Q: What are the sequences?

A: The target is a ribbon-helix-helix CopG domain-containing protein from the PVC group, possibly just one domain: MTITIDLPSELQERLHEEAERAGVGDSEFALSAITERLAGSEAKLSDAEAALLREIDRGFSDEWWSRYAELVHKREDESLSGDEHQELTVLTGALEEYNVRRIACLAEAAKRHGVALEDLMAQLDIKPRDLG

The starting binder is an antibody Fv, numbered sequentially along each chain: VH: QVQLVESGGGVVKPGGSLRVSCVVSGFIFIFFNMHWVRQAPGKGLEWVSSIRKLGDDINYAESVKGRFTISRDNAKNSLYLQMNSLRAEDTAVYYCARESTLGGYPNILDPWGQGTLVTVSS VL: QAVVTQPPSVSGAPGQRVIISCTGSGSNSGTGNLVHWYQQLPGTAPKLLIYGFYERPSGVPDRFSGSKSGTSASLAITGLQAEDEADYYCQSSENGKILVFGGGTKLTVL

Folding the sequences together gives this model.
Amino acid sequence: MTITIDLPSELQERLHEEAERAGVGDSEFALSAITERLAGSEAKLSDAEAALLREIDRGFSDEWWSRYAELVHKREDESLSGDEHQELTVLTGALEEYNVRRIACLAEAAKRHGVALEDLMAQLDIKPRDLG
Amino acid sequence: QVQLVESGGGVVKPGGSLRVSCVVSGFIFIFFNMHWVRQAPGKGLEWVSSIRKLGDDINYAESVKGRFTISRDNAKNSLYLQMNSLRAEDTAVYYCARESTLGGYPNILDPWGQGTLVTVSS
Amino acid sequence: QAVVTQPPSVSGAPGQRVIISCTGSGSNSGTGNLVHWYQQLPGTAPKLLIYGFYERPSGVPDRFSGSKSGTSASLAITGLQAEDEADYYCQSSENGKILVFGGGTKLTVL
Repeated sequence: MTITIDLPSELQERLHEEAERAGVGDSEFALSAITERLAGSEAKLSDAEAALLREIDRGFSDEWWSRYAELVHKREDESLSGDEHQELTVLTGALEEYNVRRIACLAEAAKRHGVALEDLMAQLDIKPRDLG
Repeated sequence: QVQLVESGGGVVKPGGSLRVSCVVSGFIFIFFNMHWVRQAPGKGLEWVSSIRKLGDDINYAESVKGRFTISRDNAKNSLYLQMNSLRAEDTAVYYCARESTLGGYPNILDPWGQGTLVTVSS
Repeated sequence: QAVVTQPPSVSGAPGQRVIISCTGSGSNSGTGNLVHWYQQLPGTAPKLLIYGFYERPSGVPDRFSGSKSGTSASLAITGLQAEDEADYYCQSSENGKILVFGGGTKLTVL
């Protein structure tokens, strides 16, 4: 099915500029924009759920995780230096604090979805000792 | 058990459109980021797109930007990929993958679905 | 643009050890980006094999191991078995959001 729309000249110019930036034709850009708008209306989280999930999703950078993985591995290999042991203690503390901050959000989200908190934590690979 | 089942693959002409879907079960979908990964016949894996659990922070491979749209419907436990302006090089098996949180690490894909084949042919 | 590079193929006899490398290049290579490994048996979907450079998920035999040195990650397979014949992919990320797969390594068991 084809739809024809008369665009104001200013909007037509902006559409063309954005389409060129994206490396596609004007019609392709317009189809994508309509597709994205309609996809965004298919399902929405409530404001309360979005706030909970946003708090649960606060995390660390790739560089942080890479360093954490390295130090954990060195500890398992018993090759951790004194300075590295101190560094790992700081990273582990940050991770524990992060998990503690989001436990209330996880508990509320679990309640809203009718699931046990411990089942949700298991699916997310959050061990109970990480909270203690 | 965790399952990801893709559907909606088929044959389409260049310039056409197709929507593939992934229905999930065995885990609580809204708590997980989701990805699409494709594999052309006889070729390697190519990451296509991701969407955060909130439905925002959407990312695309450069090869599909402006043509593909990822979306999710948390009420239906479904992930979607709308593919517009299809090209021959988009021919591939399209995999749905969950972003795991094993060990807290980011960007792990586990598990994957079995894939749905999209063929773009004149 | 981040790129990770794997050898296109490796081979070994049963019982031997093979190593598959994954070397980062471009803007976000190696040092700041985790590497995960996937096994793809013929005709099947990929399966997580190693995550976070080193870690084995439950159900993966301990003859599979991961390591890191500088900008490179490696997958080692010891005690090679016929069922290990598969394609192996490393995966990293760019800016924490864009996933990047290596080209894949075909392992042949002789």

Q: Where is the site?

A: Mostly on helices. Heavy-chain CDR-H1 meets target L53, A109 and L120, CDR-H2 lies along A50 to D57, and CDR-H3 reaches W65 and D125. The light chain covers target D62 to E76. All structures and rankings here are computed predictions, not assay results.

Q: The first candidate combines heavy-chain L54->W and light-chain Y54->Q. The leucine rests against target A50, L53 and R54, the tyrosine against A69 and H73. What happens?

A: It ranks lower than the parent, the best design so far, which therefore stays. Tryptophan additionally reaches target L45 and D57, while glutamine loses A69. Excess bulk or lost aromatic packing could be responsible.

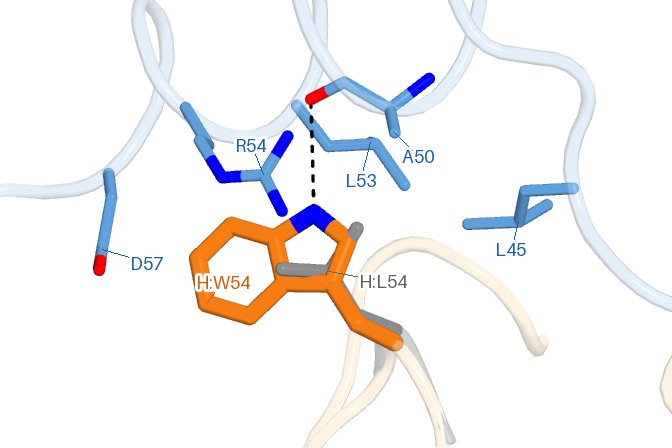
Heavy-chain L54->W beside target L45, A50, L53, R54 and D57, with the old side chain gray, the new orange and target residues blue. Dashes in these pictures mark polar contacts in a single prediction; only those that persist from model to model count as bonds in the text.

Q: What about heavy-chain F32->T with G104->M? F32 lies against target Q123 and L124, and G104 grazes W65.

A: The ranking hardly moves, so neither is kept. Threonine hydrogen-bonds to Q123 but leaves L124, methionine meets target W65 and Y98, and heavy-chain G103 loses its bond to target D125. Gains and losses may cancel.

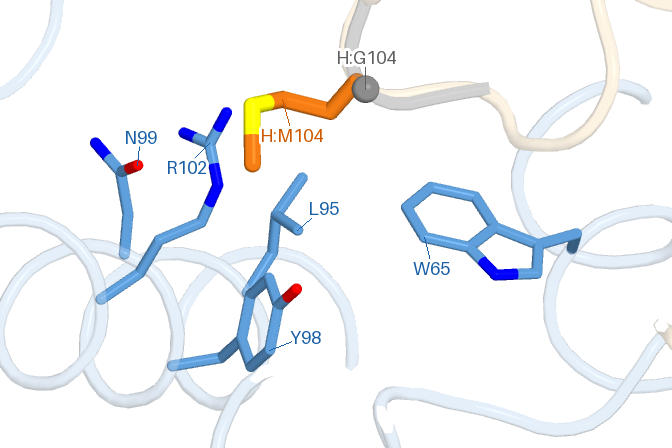
Heavy-chain G104->M near target W65, L95, Y98, N99 and R102.

Q: Light-chain G32 makes backbone hydrogen bonds to target E63 and S66. How does G32->A fare?

A: It ties with the parent and is left behind. The S66 bond survives and the E63 bond, apparently dispensable, goes.

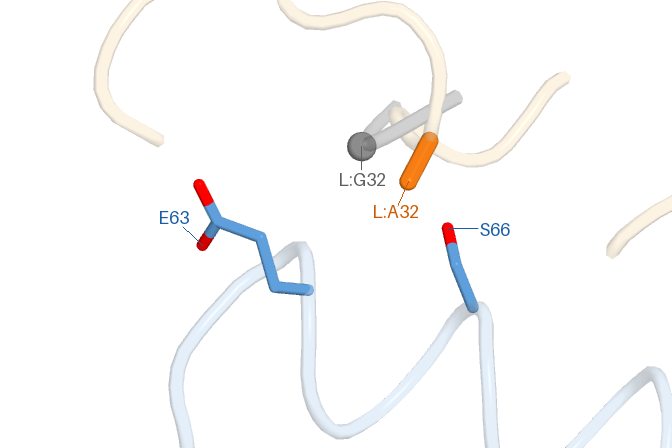
Light-chain G32->A beside target E63 and S66.

Q: And light-chain Y54->H, replacing the ring against target A69 and H73?

A: The rank is similar, and tyrosine stays. Histidine keeps the H73 contact and hydrogen-bonds to the A69 backbone, so a smaller, polar ring seems adequate.

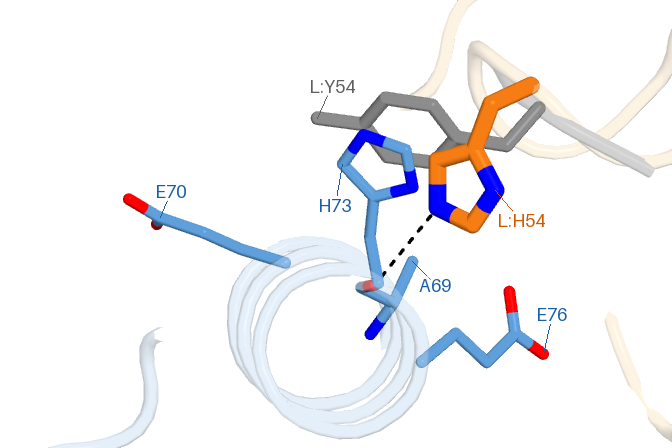
Light-chain Y54->H near target A69, E70, H73 and E76.

Q: Heavy-chain L54->D puts a charge against target A50, L53 and R54. Does that matter?

A: The candidate ranks level, so leucine remains. Aspartate still touches A50 and L53 and forms a salt bridge with R54, which may offset the lost hydrophobic surface.

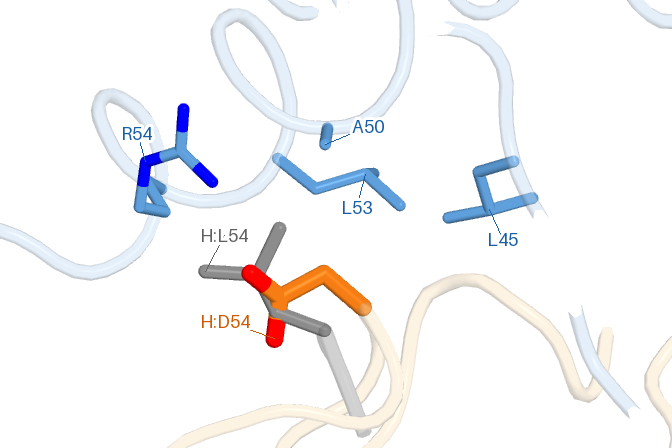
Heavy-chain L54->D among target L45, A50, L53 and R54.

Q: Next are heavy-chain L102->K and G104->N, where the old residues only skim target D125 and W65, respectively. The result?

A: This pair ranks higher and becomes the parent. Lysine remains marginal, but asparagine nestles against target W65 and L95 and hydrogen-bonds to R102. Elsewhere, heavy-chain D56 pairs with target R54. An amide plausibly suits that mixed polar and hydrophobic patch, though the replacements share the credit.

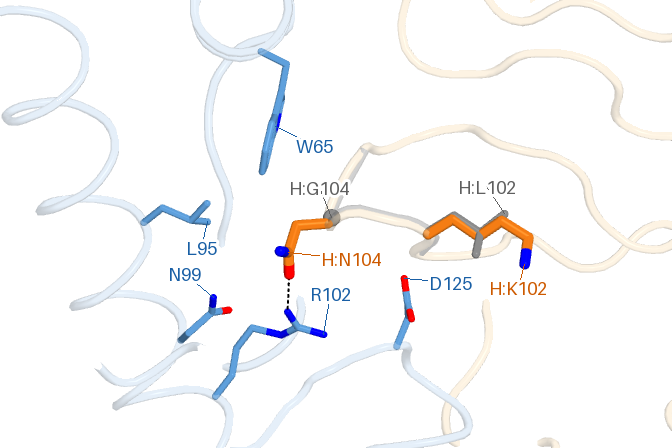
Heavy-chain G104->N and L102->K with target W65, L95, N99, R102 and D125.

Q: Light-chain I98 has no lasting target contact. What does I98->V do?

A: The ranking holds steady, and isoleucine stays. Valine makes no lasting contact either, so trimming a methyl group probably matters little.

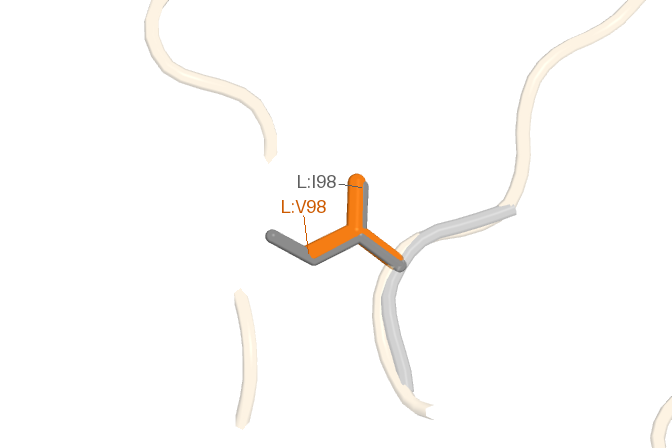
Light-chain I98->V, with the old binder overlaid on the new pose and no target residue near enough to draw.

Q: Heavy-chain G55 also lacks a lasting contact. What about G55->P?

A: It ranks better and is carried forward. Proline meets target A43 and L45. Heavy-chain N33 gains a hydrogen bond to target D57, and heavy-chain R52 no longer crowds the like-charged target R54, although the heavy-chain D56 salt bridge goes. Proline may both add hydrophobic contact and stiffen CDR-H2 in a useful shape.

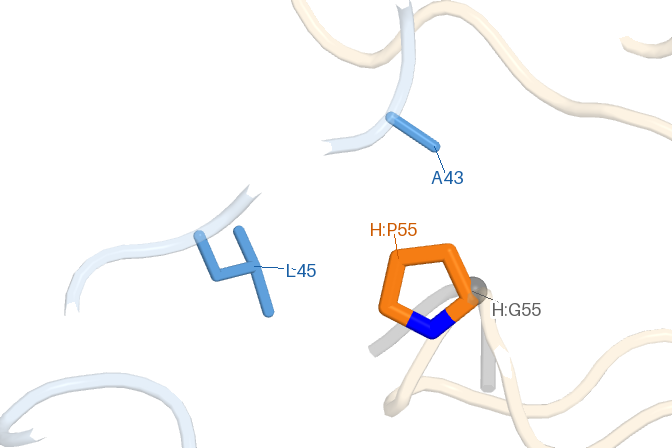
Heavy-chain G55->P beside target A43 and L45, with the old binder overlaid on the new pose.

Q: Heavy-chain F27 only brushes target Q123. How does F27->N compare?

A: It ranks worse and is dropped. Asparagine brushes Q123 too, and heavy-chain N104 loses a hydrogen bond to target N99. The local contacts don't explain the decline.

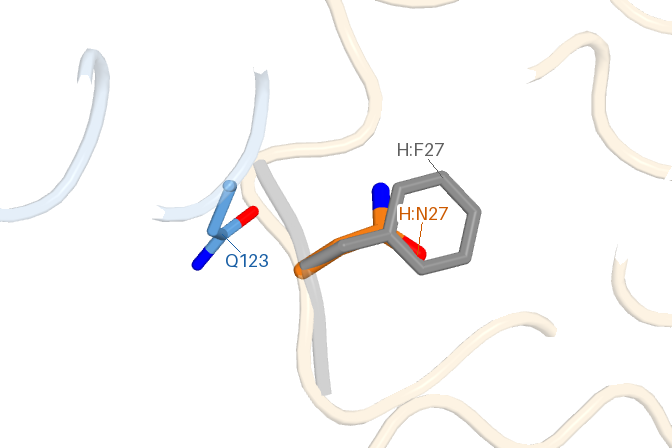
Heavy-chain F27->N near target Q123.

Q: Its neighbour, heavy-chain G26, also just skims Q123. And G26->Y?

A: The rank is essentially unchanged, so glycine stays. The ring finds no real partner. The same bond to target N99 disappears, so that loss alone is unlikely to explain the previous result.

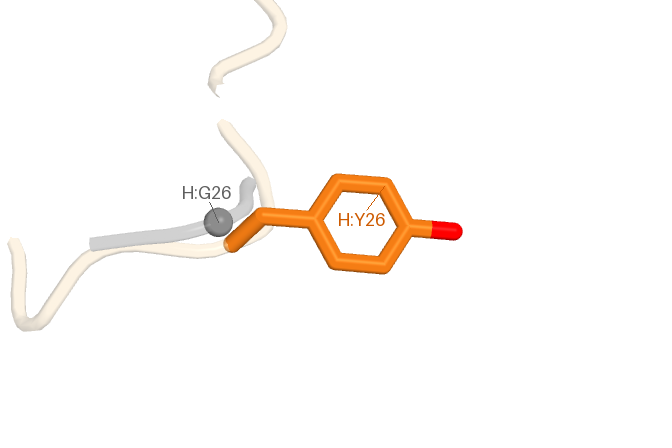
Heavy-chain G26->Y, with no target residue near enough to draw.

Q: Heavy-chain K53 lies along target L53, I56 and D57, with a salt bridge to D57. What follows from K53->L?

A: The candidate ranks higher and takes over as parent. Leucine touches the same residues without the salt bridge, while heavy-chain P55 loses target A43. Target L53 and I56 probably prefer a hydrophobic neighbour, and heavy-chain R52 still supplies a charge for D57.

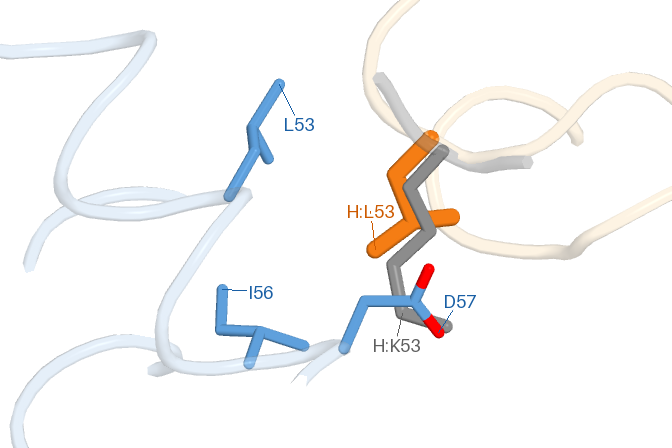
Heavy-chain K53->L against target L53, I56 and D57.

Q: Light-chain L34 sits against target W65 and S66. What about L34->M?

A: It ranks alongside the parent and isn't adopted. Methionine loses S66 but keeps W65, perhaps the contact that matters more.

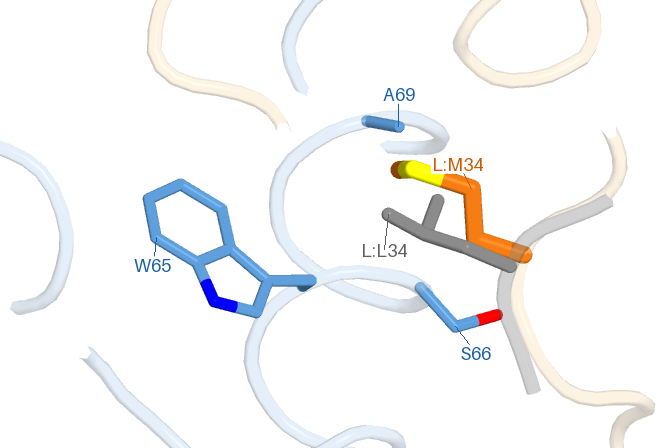
Light-chain L34->M near target W65, S66 and A69.

Q: Now heavy-chain K102->L comes with light-chain E55->K. K102 grazes target D125, and E55 sits near the like-charged target E76. Any effect?

A: Together they leave the ranking about the same, and neither is kept. Leucine stays marginal, while the new lysine forms a salt bridge with E76. Unless the effects cancel, that bridge adds little, and the earlier gain owes more to heavy-chain N104 than to K102.

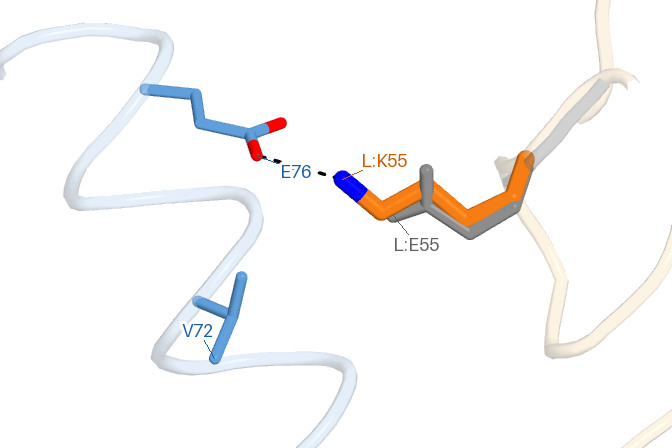
Light-chain E55->K near target V72 and E76.

Q: Heavy-chain I28 contacts target V115, L120 and Q123, its backbone bonding to Q123. How does I28->S do?

A: It draws level, so isoleucine remains. Serine gives up the packing but keeps the backbone bond and adds a side-chain hydrogen bond to Q123, possibly an even trade.

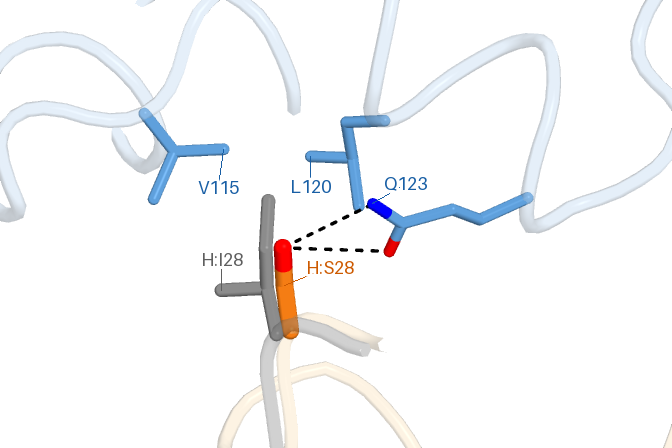
Heavy-chain I28->S with target V115, L120 and Q123.

Q: What about heavy-chain F27->A, at the position brushing target Q123?

A: It ranks much like the parent, which stands. Alanine stays peripheral, heavy-chain G26 gains a backbone bond to Q123, and heavy-chain F31 loses target L53. The ring therefore seems unnecessary. Asparagine's polarity might disturb this loop in a way alanine does not.

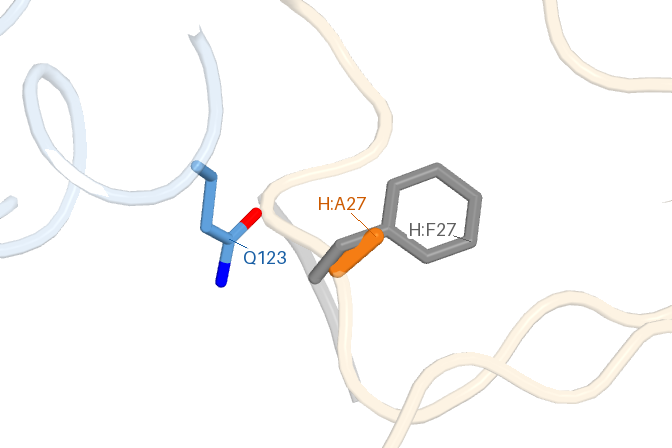
Heavy-chain F27->A near target Q123.

Q: And heavy-chain R52->G with light-chain E94->Y? R52 forms a salt bridge with target D57, while E94 skims target D62.

A: This candidate ranks far lower and is discarded. Glycine loses the bridge, tyrosine stays marginal, and heavy-chain L53 slips off target I56. Light-chain K97 pairs with D57 instead, apparently without compensating. Losing arginine is the likelier cause, though neither replacement is tested alone.

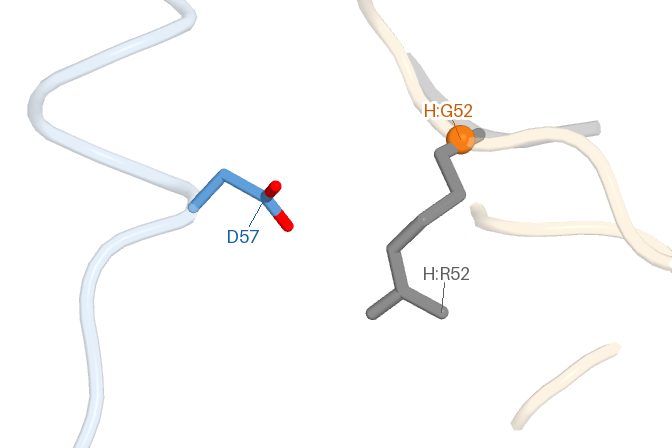
Heavy-chain R52->G beside target D57.

Q: Which design is best overall?

A: The one carrying heavy-chain K53->L, G55->P, L102->K and G104->N. It ranks far higher than the start, with a confidently predicted interface: VH: QVQLVESGGGVVKPGGSLRVSCVVSGFIFIFFNMHWVRQAPGKGLEWVSSIRLLPDDINYAESVKGRFTISRDNAKNSLYLQMNSLRAEDTAVYYCARESTKGNYPNILDPWGQGTLVTVSS VL: QAVVTQPPSVSGAPGQRVIISCTGSGSNSGTGNLVHWYQQLPGTAPKLLIYGFYERPSGVPDRFSGSKSGTSASLAITGLQAEDEADYYCQSSENGKILVFGGGTKLTVL

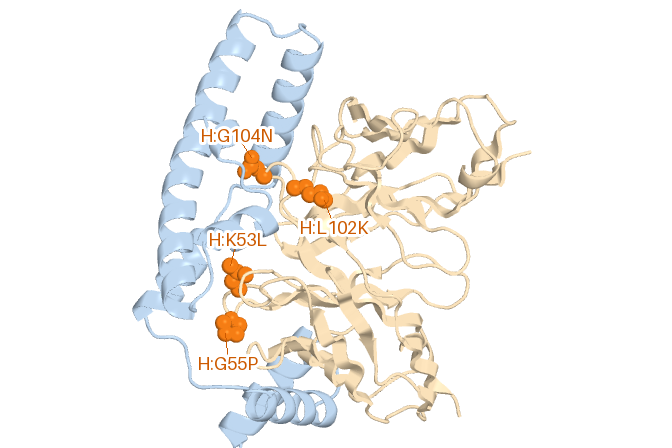
The final complex, with the target pale blue, the binder pale orange and side chains differing from the start as orange spheres.

Q: What does this target want from a binder?

A: The predictions favor hydrophobic leucine at heavy-chain 53 against target L53 and I56, proline at 55, and probably arginine at 52 for target D57. Near target W65 and L95, they appear to favor a compact polar residue, asparagine, at heavy-chain 104.

The modelled interface also rests on heavy-chain F31 against target L53, A109 and L120, heavy-chain Y105 and P106 against W65, and light-chain hydrogen bonds to D62, though the candidates don't test these directly. Heavy-chain 28 and light-chain 34 tolerate some variety.

The predictions disfavor asparagine at heavy-chain 27, heavy-chain W54 combined with light-chain Q54, and especially heavy-chain G52 combined with light-chain Y94. Extra contacts or a new salt bridge do not by themselves ensure better predicted binding.